Client: My target is the chemotaxis protein CheW from Thiopseudomonas alkaliphila: MANTSTQFSKQPFQQLLELAALCQTHSSYLPAQRDAAHSWSGVGFRLGSHRYVVPFDEVSEVLYELSYTMIPRVKSWIKGVANVRGRLLPIIDLNALLDAPFTTPSKVRRVIVIEHDDIFAGFLVDEVYGMQHFLIASYQEIADTVSTKAQPYIHGAFVNEHTWQVFSLEQLIQSPDFFAVIA

My starting minibinder is: MPTPAEIFEEQLRETLEDFTPENLERARYLIEALRDPGLSRGERFQREIELGALFAPAEKRRARRRRRR

Here is the predicted structure of the unmutated complex.
Amino acid sequence: MANTSTQFSKQPFQQLLELAALCQTHSSYLPAQRDAAHSWSGVGFRLGSHRYVVPFDEVSEVLYELSYTMIPRVKSWIKGVANVRGRLLPIIDLNALLDAPFTTPSKVRRVIVIEHDDIFAGFLVDEVYGMQHFLIASYQEIADTVSTKAQPYIHGAFVNEHTWQVFSLEQLIQSPDFFAVIA
Amino acid sequence: MPTPAEIFEEQLRETLEDFTPENLERARYLIEALRDPGLSRGERFQREIELGALFAPAEKRRARRRRRR
Repeated sequence: MANTSTQFSKQPFQQLLELAALCQTHSSYLPAQRDAAHSWSGVGFRLGSHRYVVPFDEVSEVLYELSYTMIPRVKSWIKGVANVRGRLLPIIDLNALLDAPFTTPSKVRRVIVIEHDDIFAGFLVDEVYGMQHFLIASYQEIADTVSTKAQPYIHGAFVNEHTWQVFSLEQLIQSPDFFAVIA
Repeated sequence: MPTPAEIFEEQLRETLEDFTPENLERARYLIEALRDPGLSRGERFQREIELGALFAPAEKRRARRRRRR
């Protein structure tokens, strides 16, 4: 049966999880490798009181909050632009874009950089926790409460000592609201 | 409702004397490029960002003149 476009937009992440689980169950001759195939990785970050994780392959790099130049007459969630190795990087206030207030001083904040579909953008967040590794078995399809504006980009959660909501930045940059640059 | 290209063109007219010749040439090119209906959404986004960056120095100079008056 054919699925809707919404189902297909979330399927790559679910397909990856299903493939990892399948490799685990079908590797009967190599039990230790079955355990190694149990993990999934992403870059952990925080917005307000909520912890998130972006799939590892979505992230180009993580930067300190850069010196950036404010640009006039743009949406308030566009902080400005920075020059990163000769490329113009828009700095996006992810808290403002998702209606979440910052809870950290500016010097603790970090920028998560993505490059996808001709977009090169940096996302300013409250805190970056670096690479996070999870057991696939700890995955939950339904994530707990997040802001209404963040919900469309949530693809479940991983639970260890914390609850980590899986957040797709690549999906965010495809949102119509993201493309409305002029205020 | 004005298009992005129309908005930037009006902004350019308001700040024309504050542009260097090089930045003016680039701004005019980008405004014309925004009129291309075949532009992808990502290409459009990046061009609008670059246009905004070209206006930042001119808007600072204009703001300084207004504060002094």

Where do they meet?

Consultant: The binder's third helix lays Phe45 and Ile49 on a hydrophobic patch that includes target Ile78, Pro90, Ile119 and Phe178. Its first helix reaches target Arg73 and Ile182. All structures and outcomes here are predictions, not measurements.

Client: Should arginine in place of Glu43, with tryptophan in place of Phe45, count as a gain in binding?

Consultant: Yes, a predicted gain, and this becomes the baseline. Glu43 sits near the like charge of target Asp118, whereas arginine forms a salt bridge. Tryptophan keeps phenylalanine's contacts, adds target Ile92 and Ala121, and hydrogen-bonds to the Phe178 backbone. Either substitution could be responsible.

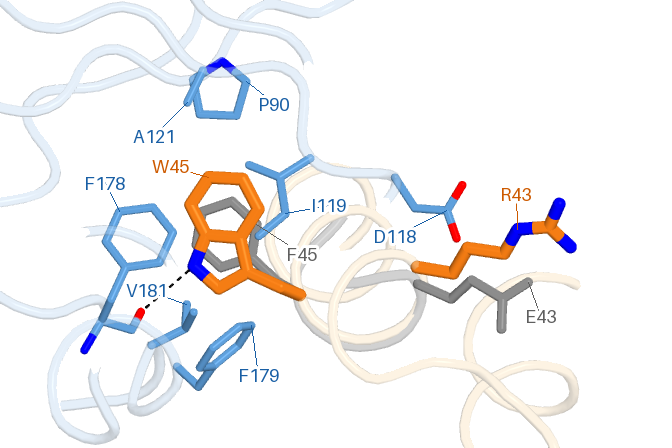
Arg43 and Trp45 near target Asp118 and Phe178, with old side chains gray, new ones orange and target residues blue. Here and below, any dashes link polar atoms that lie close in one sampled model; some don't hold up in repeat predictions, and the text doesn't count them.

Client: Does methionine in place of Gln46, with leucine in place of Phe55, enhance affinity?

Consultant: No, predicted affinity is diminished. Methionine packs against target Pro90, Ile119 and Phe120 but gives up glutamine's hydrogen bond to the Phe120 backbone. Leucine loses a glancing contact with target Pro72.

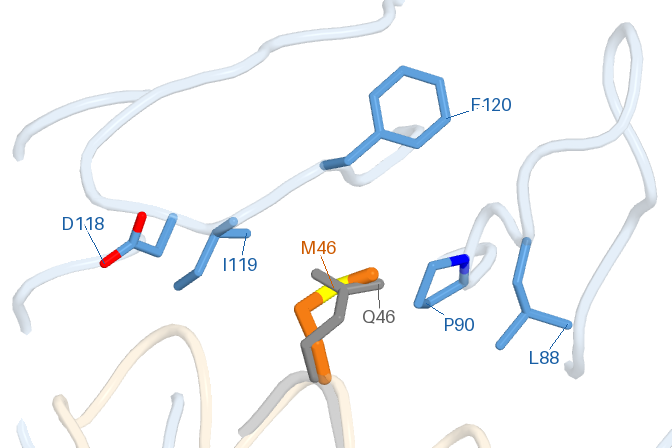
Methionine in place of Gln46, near target Pro90, Ile119 and Phe120.

Client: Would I be glad or sorry to order phenylalanine in place of Ile49?

Consultant: Probably sorry; modelled binding gets worse. The ring adds target Ile71 and Val81, but binder Ala53 loses contact with Ile71, so the bulk may disturb neighbouring packing.

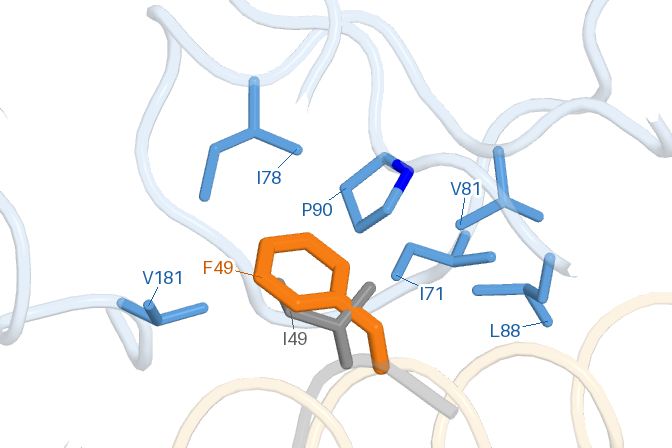
Phenylalanine in place of Ile49, near target Ile71, Ile78 and Val81.

Client: Does proline in place of Arg41, with leucine in place of Phe55, build on the baseline or undermine it?

Consultant: It undermines predicted binding. Proline keeps arginine's contact with target Phe179, while leucine again loses target Pro72. Leu55 is common to two setbacks, though neither isolates it.

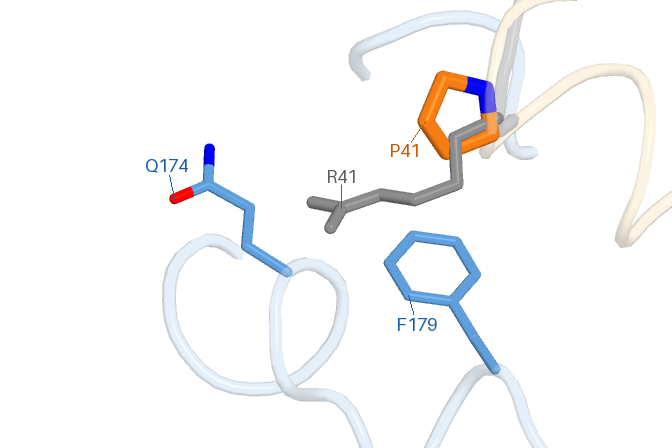
Proline in place of Arg41, near target Gln174 and Phe179.

Client: Does valine in place of Ile49 tighten or loosen the complex?

Consultant: Neither; modelled binding is about unchanged, so Ile49 stays. The smaller valine still reaches target Ile78, Pro90 and Val181, which may explain the tolerance.

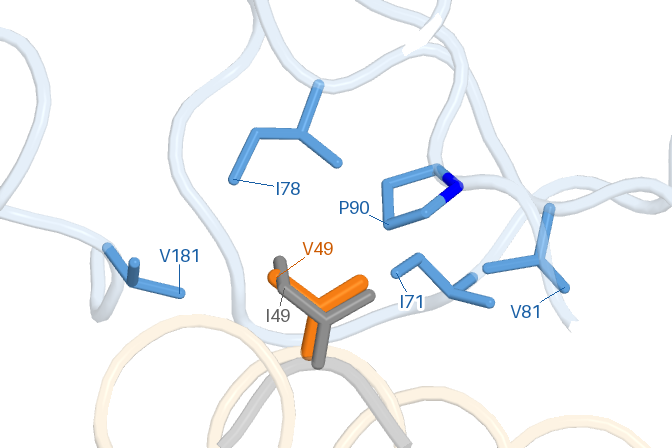
Valine in place of Ile49, near target Ile78, Pro90 and Val181.

Client: Tell me whether serine in place of Ala56 leaves binding better or worse.

Consultant: Predicted binding looks about equal, so Ala56 stays. Either residue only grazes target Thr69, Met70 and Pro72, and the hydroxyl gains no hydrogen bond to them.

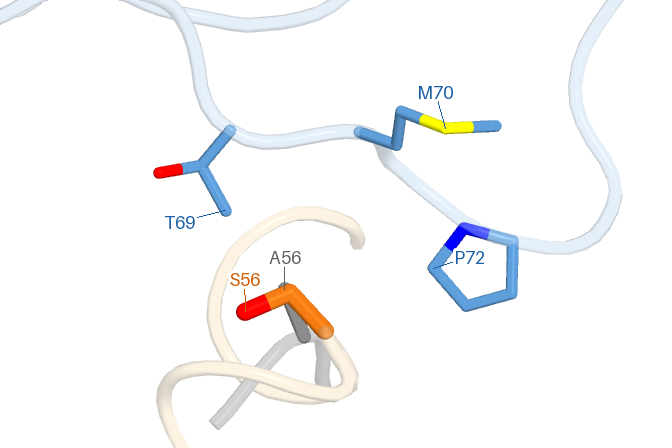
Serine in place of Ala56, near target Thr69, Met70 and Pro72.

Client: Is tyrosine in place of Phe8 a gain-of-binding substitution?

Consultant: Yes, it gains predicted binding and joins the baseline. Both rings rest on target Ile182 from the first helix. Elsewhere, Ile49 loses target Val181 and Ala53 loses target Ile71, so the contacts don't explain the gain.

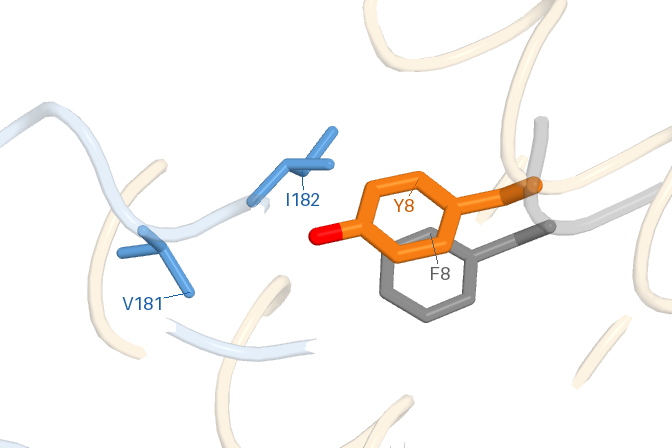
Tyrosine in place of Phe8, near target Val181 and Ile182.

Client: Does phenylalanine in place of Trp45, with tyrosine in place of Glu48, show enhanced affinity?

Consultant: No, computed affinity is greatly diminished. Position 45 loses target Ile92, Ala121 and the Phe178 hydrogen bond, which phenylalanine cannot donate. Tyr48 keeps target Val181 and adds Ile182. Losing tryptophan plausibly hurts, but tyrosine may contribute.

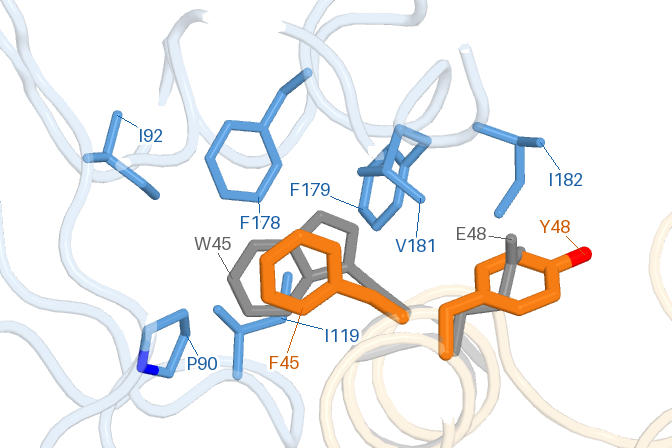
Phe45 and Tyr48 replacing tryptophan and glutamate, near target Ile92, Phe178 and Val181.

Client: Binding-wise, how would I feel about ordering isoleucine in place of Gln46?

Consultant: You'd probably regret it; predicted binding worsens. Isoleucine trades the hydrogen bond to target Phe120 for packing against Leu88 and Pro90. Binder Arg43 also loses its salt bridge, and Trp45 loses target Ile92, suggesting the branched side chain unsettles its neighbours.

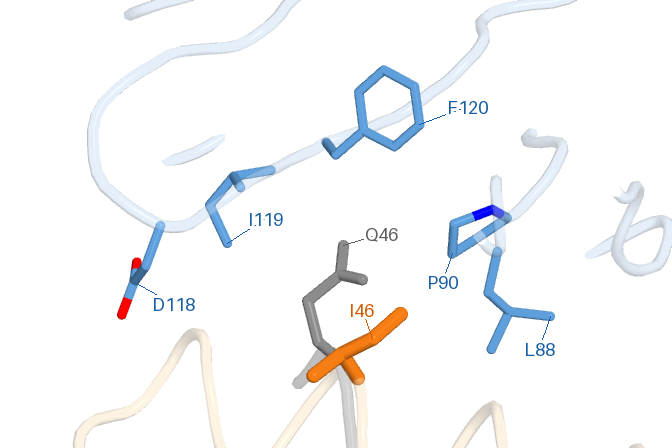
Isoleucine in place of Gln46, near target Leu88, Pro90 and Phe120.

Client: Does methionine in place of Glu50, with histidine in place of Arg62, undermine the baseline or build on it?

Consultant: It severely undermines modelled binding. Methionine touches target Leu88 as glutamate does, and histidine removes a like-charge pairing with target Arg73. Both look harmless, leaving the drop unexplained.

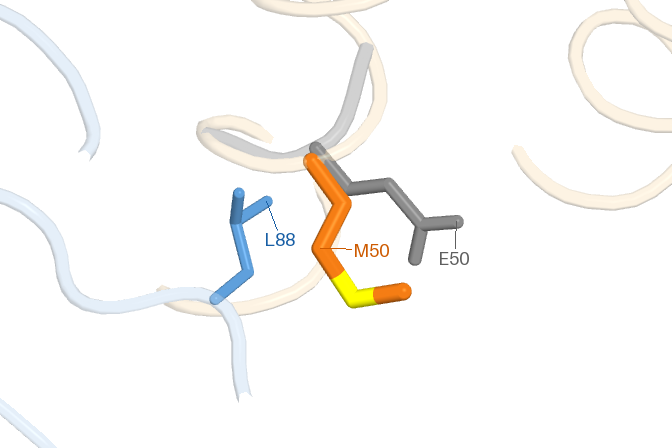
Methionine in place of Glu50, near target Leu88.

Client: Does tyrosine in place of Glu48, with serine in place of Glu59, tighten or loosen things?

Consultant: It loosens the modelled complex greatly. Tyrosine keeps target Val181, but serine gives up target Pro72 and the salt bridge to Arg73. Binder Glu14 loses its own Arg73 bridge too. Lost charge pairing is a plausible cause, although Tyr48 now features in two large losses.

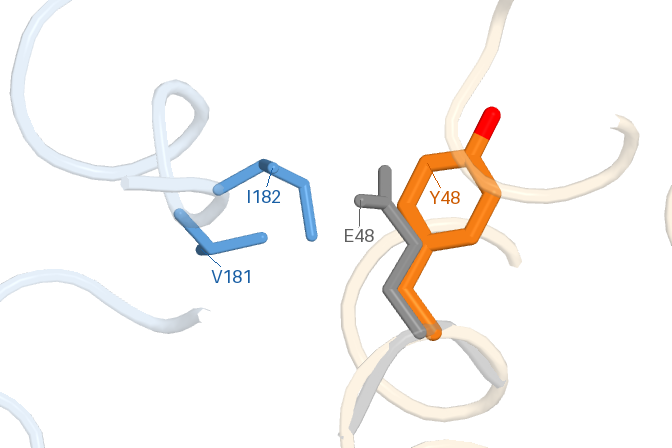
Tyrosine in place of Glu48, near target Val181 and Ile182.

Client: Is binding better or worse with lysine in place of Ser40 and threonine in place of Glu50?

Consultant: Far worse, as predicted. In the baseline, Ser40 hydrogen-bonds from a loop to target Asp118, and Glu50 lies against target Leu88. The variant cannot be placed reliably, so its contacts are unknown.

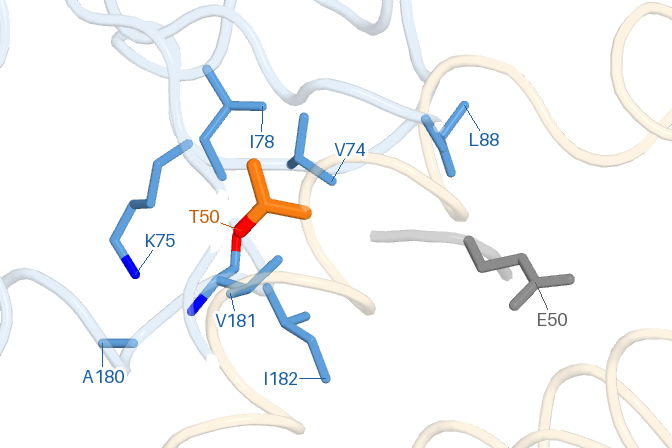
Threonine in place of Glu50, overlaid on the earlier pose near target Ile78 and Leu88.

Client: Should methionine in place of Gln46, with phenylalanine in place of Ile49, be considered a gain?

Consultant: Yes, predicted binding improves, and both enter the baseline. Methionine exchanges the backbone hydrogen bond for packing against target Pro90, Ile119 and Phe120, while phenylalanine adds target Ile71, Val81 and Val181. Each appears in an earlier losing step. Sitting a helical turn apart, they may fit best together, though Tyr8 is now present and Met46 comes without Leu55.

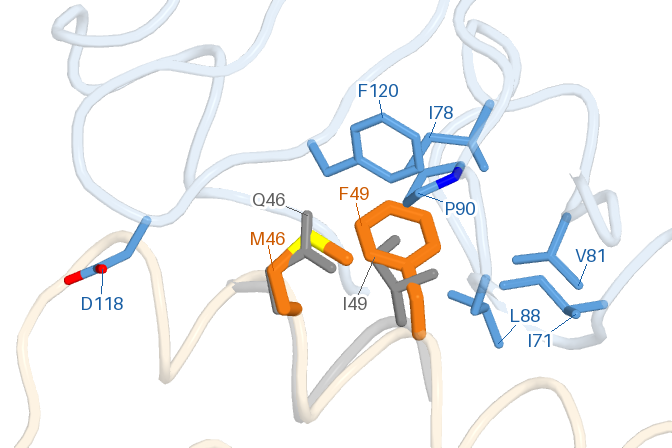
Met46 and Phe49 replacing glutamine and isoleucine, near target Ile71, Pro90 and Phe120.

Client: Does asparagine in place of Phe49, with leucine in place of Glu59, enhance affinity?

Consultant: No, expected affinity falls sharply, and the binder docks differently. Asn49 meets target Trp40 and Pro55, and Leu59 meets target Leu16. Removing both a hydrophobic anchor and a salt bridge probably disfavors the original site.

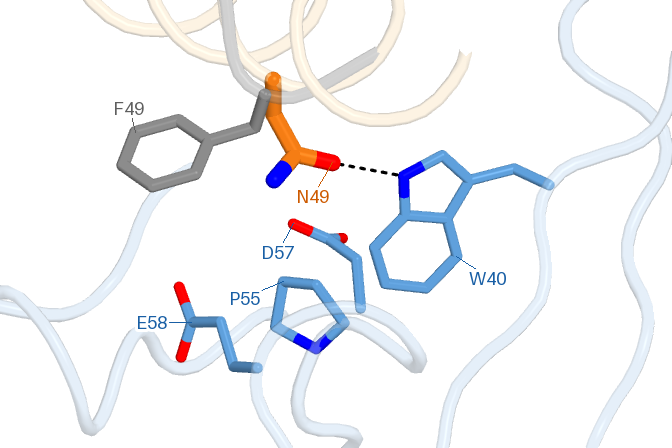
Asparagine in place of Phe49, near target Trp40 and Pro55, with the old binder overlaid on the new pose.

Client: Would I be glad or sorry to order lysine in place of Gly42 with arginine in place of Glu59?

Consultant: Probably sorry; predicted binding gets far worse. Where glycine only skims the surface, lysine forms a salt bridge with target Asp117. But Arg59 loses target Pro72 and Arg73, Glu14 loses its bridge, and Ser40 its hydrogen bond. Reversing the charge beside target Arg73 may be the cost, though lysine could share the blame.

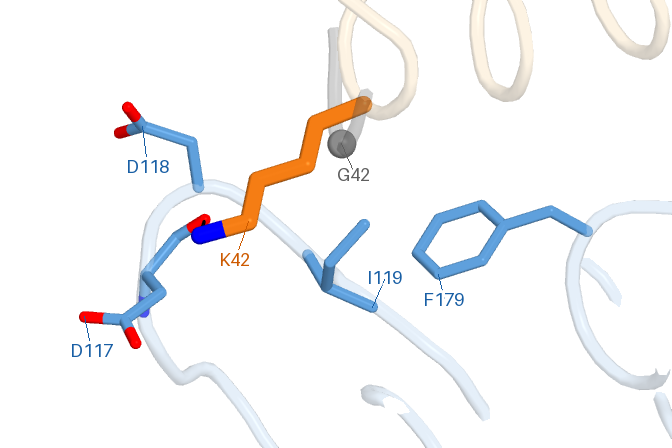
Lysine in place of Gly42, near target Asp117, Ile119 and Phe179.

Client: Which design comes out best?

Consultant: The one carrying Tyr8, Arg43, Trp45, Met46 and Phe49, predicted to bind far better than the start, with a confidently modelled interface: MPTPAEIYEEQLRETLEDFTPENLERARYLIEALRDPGLSRGRRWMREFELGALFAPAEKRRARRRRRR

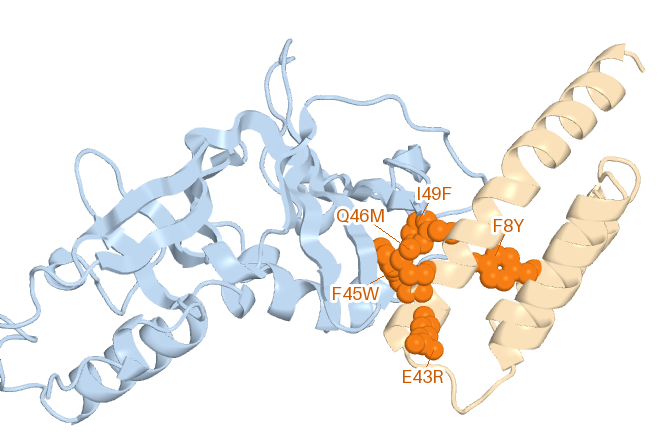
The final complex, with the target pale blue, the binder pale orange and side chains differing from the start as orange spheres.

Client: So what does this target want?

Consultant: The predictions favor large hydrophobic side chains around target Pro90: tryptophan at binder position 45, with its backbone hydrogen bond, and methionine at 46 paired with phenylalanine at 49. Tyrosine is preferred to phenylalanine at 8, against target Ile182. Around that core, they favor complementary polar groups: Ser40 and Arg43 facing target Asp118, and Glu14 and Glu59 facing target Arg73.

They disfavor isoleucine at 46, and phenylalanine at 49 introduced alone. Every step replacing Glu48, Glu50, Phe55 or Glu59 also fares worse, so keeping those is prudent, although each is only ever changed alongside another residue.